Recognition of a bacterial response regulator domain by an antibody Fv

This site on a bacterial response regulatory domain-containing protein placed charged helical side chains beside nonpolar residues and exposed backbone. A binder had to cover the nonpolar surface while compensating any polar groups it took out of water.

Target: MIRERARETVLRKVLIADPKMALPDELSTFFQKRDITIIGVANMKETLLTLQKDAVDVMILGSSMLGEDCSLIPIVKGIQHSIPIIVCADVNSPELERCARQKGIFFYHIKSFGNQDLEMAIEGALQKSSRQ

Starting Fv: VH: EVQLQESGPSLVKPSQTLSLTCSVTGDSDSGYDLSWIRKFPGNKLEYMGYINPYDFPVYHPSLKSRISITRDTSKNQHYLQLSSVTTEDTATYYCANEDLDYWGEGTLVTVSA VL: DIVLTQSPATLSVTPGDSVSLSCRASQSIDSYLHWYQQKSHESPRLLIKYASELESGIPSRFSGSGSGTDFTLSINSVETEDFGMYFCQQAFHRPYTFGGGTKLEIK

A model of the two together, with the target as the first chain:
């Protein structure tokens, strides 16, 4: 059973699309402890290329990359339909939150609220990922 | 256009579980967040929680130990369960979209011995 | 939790009067405040979002103003269909919270 579980452990991949996102030490530790592979991209081109090449379990999307009318969200879903998307915003912006939620996201995170709710959201999103 | 309708028992005894259904018609339920709100006697409104398009619930901290919000996308239905109810849980219960701009008609639930 | 305090609790007016309803937040919520109307036996109806944006289909006699902690809903020339309860709701922090309501009633 232990060897079977170890062989069945698939490395989970989290795509972080945010050129402005700094990973706090607590969040970096969270990923390391769980053997989560992090892929960082800084622009739309890299984001789209990565999604077309790799099966990604969860996407963390910086609010600066959403584009007009939050258009990046439906574009990403067009490539990986069931991908859970967590939007991370630098500033409190309920108008932007509403825009993002109308496009169907997993969670809207405000960076100034600390990482505990973000970690909860990442674990929940990994459980709901269609790659499982 | 989205339409929301709450249903369930109007009378629940103390210590039992309150169970309500919100039926969604009109638009596809794909990507749709649903919230539950209740209005107490005396016109106090309380936001109870929501469930996201991925079946992940987020609850009001004061209710977290007693509340369950779930959904069945094949039926376009969302469910509220509130356990261990007391007379203080007597309220009109509403479902609404995440932005609270579309509300159901509401259903009065009385908790009484 | 962010507490919203609405005043007055009851406002008695004659149709044709102009009125203002107050909502005060316990901390700054920028402009992230919404106003709802609820008539007897009806669900809440969104009137104003983000303090001042009139919702589609709402008569122009309704307007909202304010930011930070002090917010006002104004009704110019109250009509008979305007009587009922009015609630403010903050959309700044979860959990969202509501004010206690103002009852607008006929004098």
């Amino acid at each position: 059973m232990i060897r079977e579980r170890a062989r069945e452990t698939v490395l989970r991949k989290v795509l972080i699309a945010d050129p402005k996102m700094a990973l706090p030490d607590e969040l970096s530790t969270f990923f390391q402890k769980r053997d989560i592979t992090i892929i960082g991209v800084a622009n739309m081109k890299e984001t789209l290329l990565t999604l077309q090449k790799d099966a990604v379990d969860v996407m963390i999307l910086g609010s600066s990359m959403l584009g007009e009318d939050c258009s990046l969200i439906p574009i990403v879903k067009g490539i990986q339909h069931s991908i859970p998307i967590i939007v991370c915003a630098d500033v409190n912006s309920p108008e932007l939150e509403r825009c993002a939620r109308q496009k169907g996201i997993f969670f809207y995170h405000i960076k100034s609220f600390g990482n505990q709710d973000l970690e909860m959201a990442i674990e929940g999103a990994l459980q709901k990922s269609s790659r499982q | 256009e989205v339409q929301l309708q709450e249903s369930g028992p109007s009378l629940v005894k103390p210590s039992q579980t309150l169970s309500l259904t919100c039926s969604v018609t009109g638009d596809s339920d794909s990507g749709y967040d649903l919230s539950w709100i209740r209005k107490f006697p005396g016109n106090k409104l309380e936001y109870m929680g929501y469930i996201n398009p991925y079946d992940f619930p987020v609850y009001h901290p004061s209710l977290k130990s007693r509340i369950s919000i779930t959904r069945d996308t094949s039926k376009n239905q969302h469910y509220l369960q509130l356990s261990s109810v007391t007379t203080e849980d007597t309220a009109t219960y509403y479902c609404a979209n995440e932005d609270l701009d579309y509300w159901g008609e509401g259903t009065l639930v009385t908790v009484s011995a | 939790d962010i507490v919203l305090t609405q005043s007055p609790a009851t406002l008695s007016v004659t149709p044709g009067d102009s009125v203002s309803l107050s909502c005060r937040a316990s901390q700054s919520i920028d402009s992230y405040l919404h106003w709802y109307q609820q008539k007897s036996h009806e669900s809440p109806r969104l009137l104003i979002k983000y303090a001042s944006e009139l919702e589609s289909g709402i008569p122009s006699r309704f307007s909202g103003s304010g930011s930070g902690t002090d917010f006002t809903l104004s009704i110019n020339s109250v009509e008979t269909e305007d009587f009922g309860m009015y609630f403010c709701q903050q959309a700044f922090h979860r959990p969202y919270t509501f004010g206690g309501g103002t009852k607008l009633e006929i004098k």

All structures and outcomes were computed, and none was measured experimentally. H: and L: mark the antibody's heavy and light chains, each numbered sequentially; unprefixed residues belong to the target.

In the starting model, CDR-H2 lay against I83, P84, I105, F106 and G124. H:D33 and H:E98 formed salt bridges with R101, while H:D99 and H:D101 paired with R98. This design served as the first running best.

1. H:D55V, in CDR-H2, gave a predicted loss. The aspartate had only grazed K128, and with valine the complex could not be placed reliably. A carboxylate may have suited the lysine's surroundings, or the shape of the loop, better than a branched hydrocarbon did.

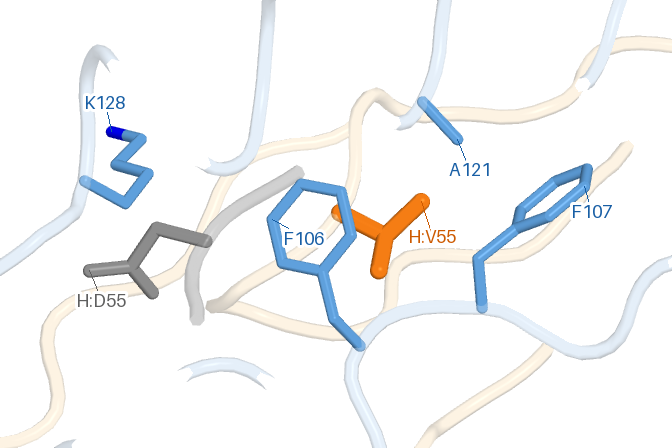
H:D55V overlaid on the earlier pose near F106, F107 and K128, with the old side chain gray, the new one orange and target residues blue. Throughout, dashed lines are the polar contacts of just the one model drawn; only those that persist from model to model count as bonds in the text.

2. With H:P53Y/H:F56L, the modelled interaction got weaker. In CDR-H2, the proline had brushed G104 and I105, and the phenylalanine had rested on F106 and G124. The candidate had no dependable pose. Loss of proline's rigidity or of the flat aromatic face could have been responsible, but neither substitution was tested alone.

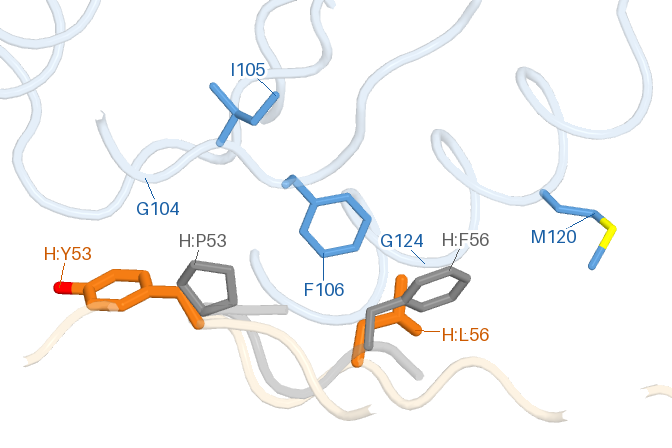
H:P53Y/H:F56L with G104, I105, F106 and G124.

3. L:A91M scored below the running best. This CDR-L3 alanine had made no persistent target contact, and the methionine model was uncertain. The contacts offered no explanation, although a longer side chain might have crowded neighbouring loops.

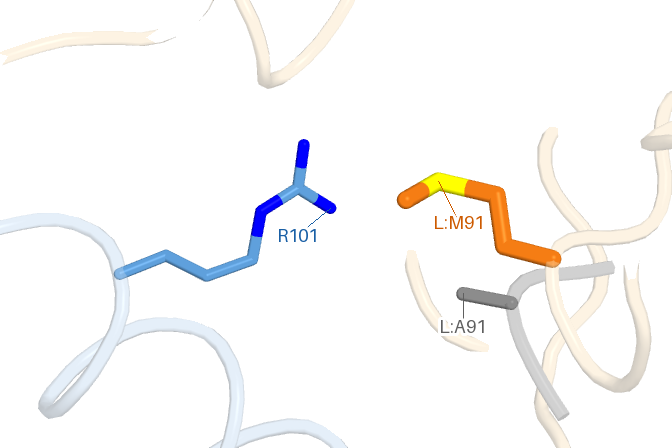
L:A91M with R101.

4. L:Y50T produced a predicted gain and became the running best. The CDR-L2 tyrosine had packed against P94, whereas threonine made no lasting contact, and the salt bridge from H:D101 to R98 also disappeared. These losses did not account for the improvement, but suggested that both interactions were dispensable.

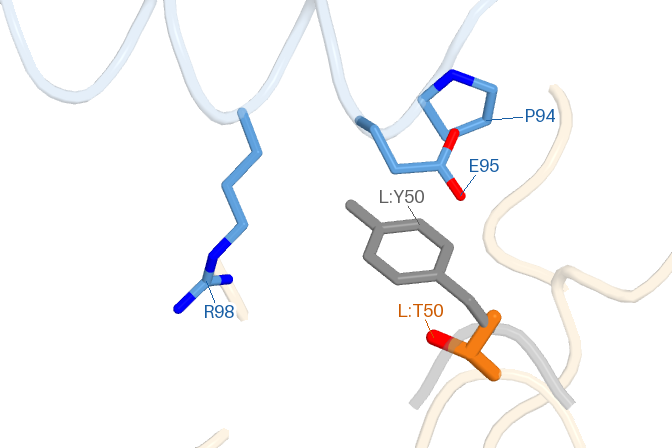
L:Y50T with P94, E95 and R98.

5. Predicted affinity decreased with H:Y54F. Phenylalanine preserved the packing against I83, P84, I105 and F106, but lost tyrosine's hydrogen bond to the I83 backbone. New packing of L:R94 against R101 did not compensate. Since the rings differed only by a hydroxyl, that group probably mattered by satisfying a backbone polar group beside the nonpolar patch.

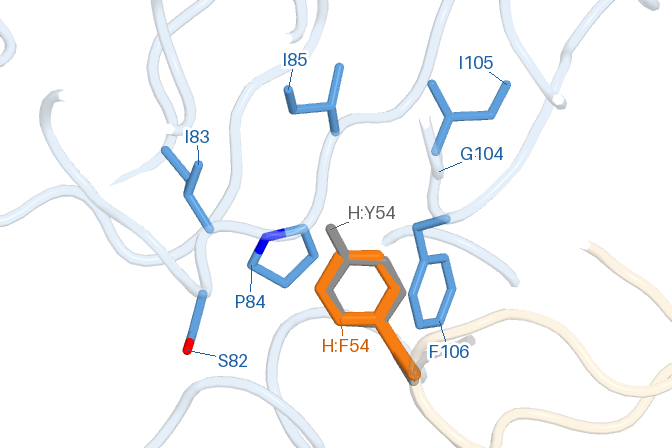
H:Y54F with I83, P84, I105 and F106.

6. L:H93L was predicted to bind far worse. The CDR-L3 histidine had lain against F113, and leucine left the binding geometry unresolved. A flat, polar ring apparently served here in a way that greater hydrophobicity could not.

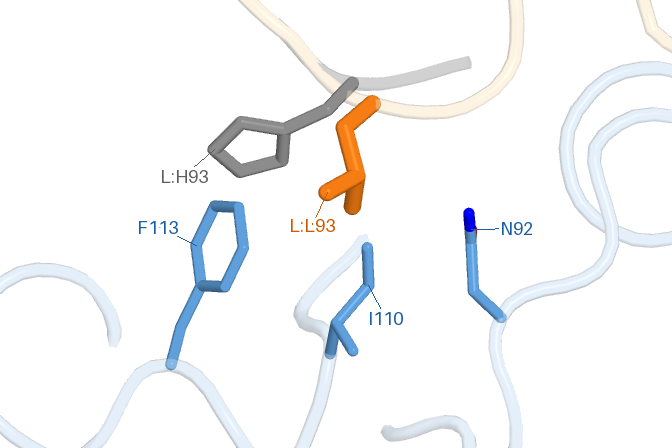
L:H93L with N92, I110 and F113.

7. L:F92Y left predicted affinity essentially unchanged and was not retained. This CDR-L3 residue kept its backbone hydrogen bond to N92 and added packing against N92 and F113. Meanwhile, H:E98 lost its packing and salt bridge with R101, so the local gain may have been cancelled elsewhere.

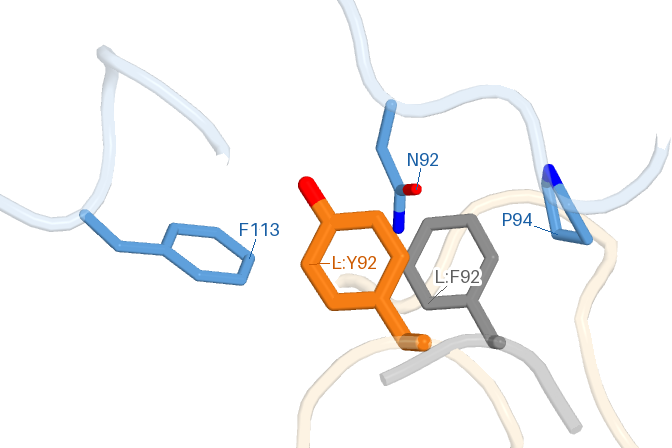
L:F92Y with N92, P94 and F113.

8. H:D33Q caused a large predicted loss. The CDR-H1 aspartate had formed a salt bridge with R101, and no credible pose emerged with glutamine. The neutral, flexible amide presumably gave up the ion pair without supplying an adequate replacement.

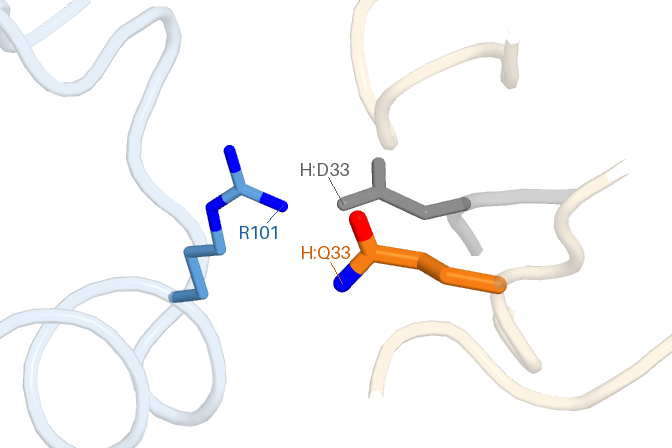
H:D33Q with R101.

9. H:D33G also scored far below the running best. Glycine removed the side chain that had paired with R101, and the model again became unreliable. Together with the glutamine result, this suggested that the position needed to engage the target productively.

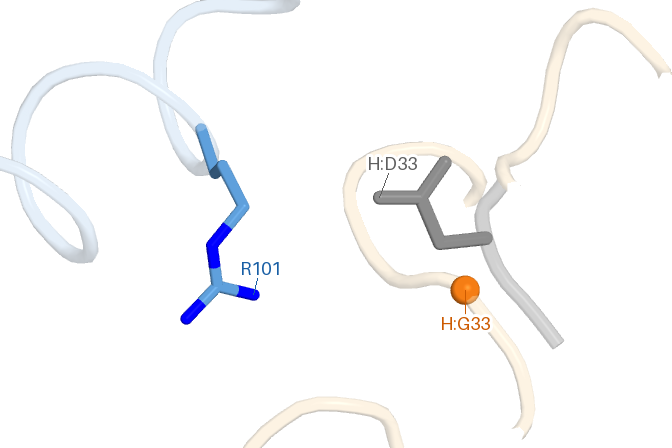
H:D33G with R101.

10. The modelled interaction became much weaker with H:F56D. In the running best, the phenylalanine had covered F106, G124 and K128; the aspartate candidate could not be positioned with confidence. Any attraction to the lysine was probably outweighed by lost ring packing and the cost of desolvating a carboxylate against nonpolar surface.

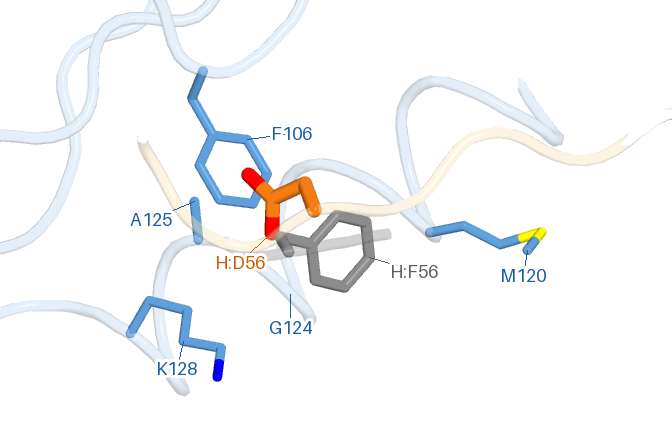
H:F56D overlaid on the earlier pose, with F106, G124 and K128.

11. For H:Y54I, predicted affinity fell sharply. Isoleucine could offer neither the hydroxyl that had reached the I83 backbone nor the ring that had spanned I83, P84, I105 and F106, and its pose was uncertain. The milder loss with phenylalanine implied that aromatic shape contributed in addition to the hydrogen bond.

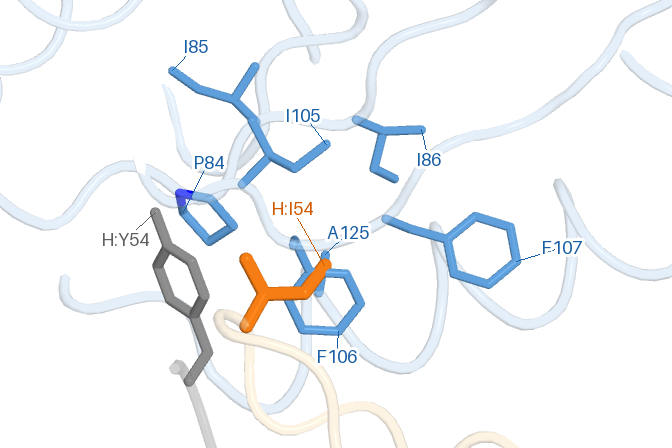
H:Y54I overlaid on the earlier pose, with P84, I105 and F106.

12. H:N52F brought a large predicted loss. This CDR-H2 asparagine had hydrogen-bonded to the F106 backbone, and the substitution yielded no trustworthy arrangement. Phenylalanine's side chain could not make that bond and may have been too bulky for so close an approach to the main chain.

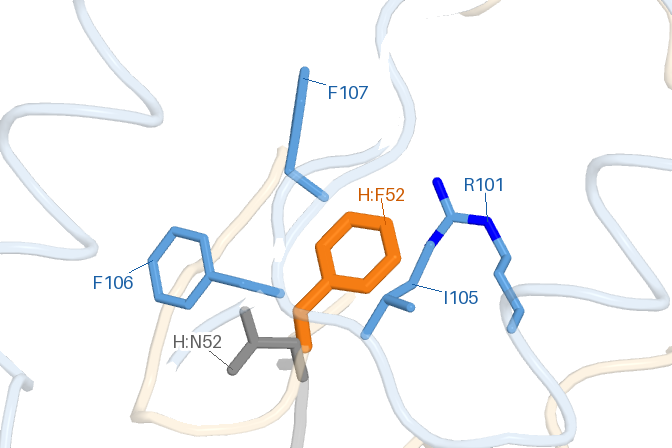
H:N52F overlaid on the earlier pose, with R101, I105, F106 and F107.

13. H:F56Y/H:E98D was predicted to bind better and became the running best, with L:Y50T retained. Tyrosine kept the packing against F106, G124 and K128. In CDR-H3, the shorter aspartate only skimmed R101, giving up glutamate's packing and salt bridge. Elsewhere, H:P53 settled against G104 and L:R94 against R101. A small repositioning may have helped, but the gain could not be assigned to either substitution.

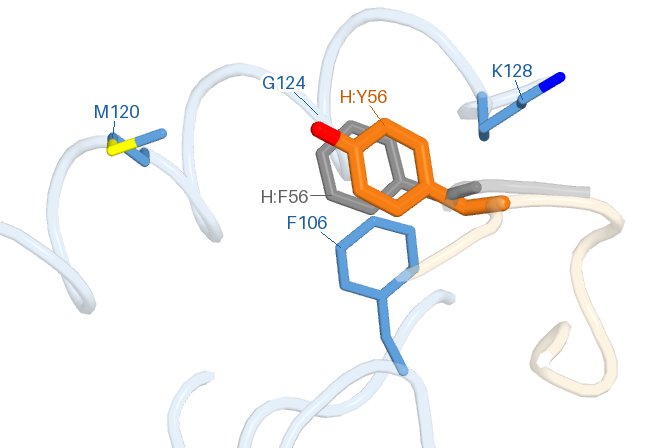
H:F56Y with F106, M120, G124 and K128.

14. With H:D33Y, the modelled interaction grew much stronger, and the candidate was kept. Tyrosine replaced the salt bridge to R101 with packing against that arginine and a hydrogen bond to the I105 backbone. H:D98 now formed a salt bridge with R101. Aromatic rings can associate favorably with arginine, so tyrosine plausibly supplied what glutamine and glycine had not, while another residue balanced the charge.

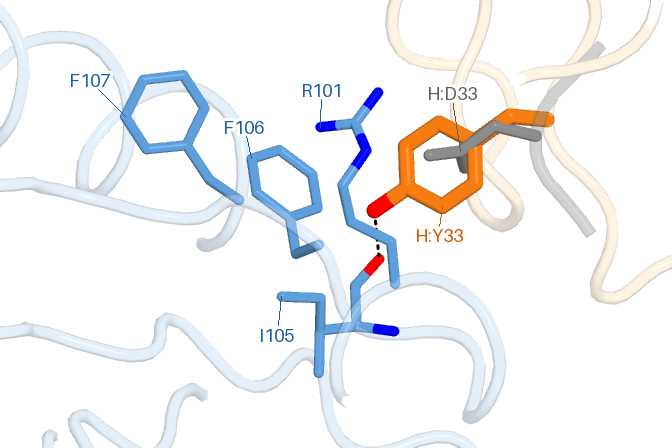
H:D33Y with R101, I105, F106 and F107.

The best design combined H:D33Y/H:F56Y/H:E98D/L:Y50T. It scored far above the starting Fv, and its interface was predicted with confidence.

Final Fv: VH: EVQLQESGPSLVKPSQTLSLTCSVTGDSDSGYYLSWIRKFPGNKLEYMGYINPYDYPVYHPSLKSRISITRDTSKNQHYLQLSSVTTEDTATYYCANDDLDYWGEGTLVTVSA VL: DIVLTQSPATLSVTPGDSVSLSCRASQSIDSYLHWYQQKSHESPRLLIKTASELESGIPSRFSGSGSGTDFTLSINSVETEDFGMYFCQQAFHRPYTFGGGTKLEIK

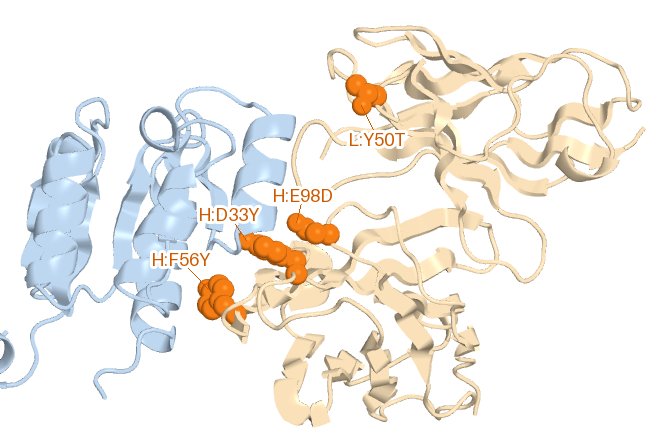
The final complex, with the target pale blue, the binder pale orange and side chains differing from the start as orange spheres.

The predictions favored packing combined with hydrogen bonds to the target's backbone: H:Y33 to I105, H:N52 to F106 and H:Y54 to I83. They also favored an aromatic ring at H:56 over F106, G124 and K128, and histidine at L:93 against F113. R101 was best served by the H:Y33 ring together with a nearby carboxylate, supplied by H:D98. Aspartate was preferred to valine at H:55, and threonine to tyrosine at L:50.

The models argued against aliphatic replacements for the rings at H:54 and L:93, removal of the H:54 hydroxyl, and a carboxylate at H:56. Bulk at H:52 or L:91 was also disfavored, as was surrendering the H:33 salt bridge without a compensating interaction.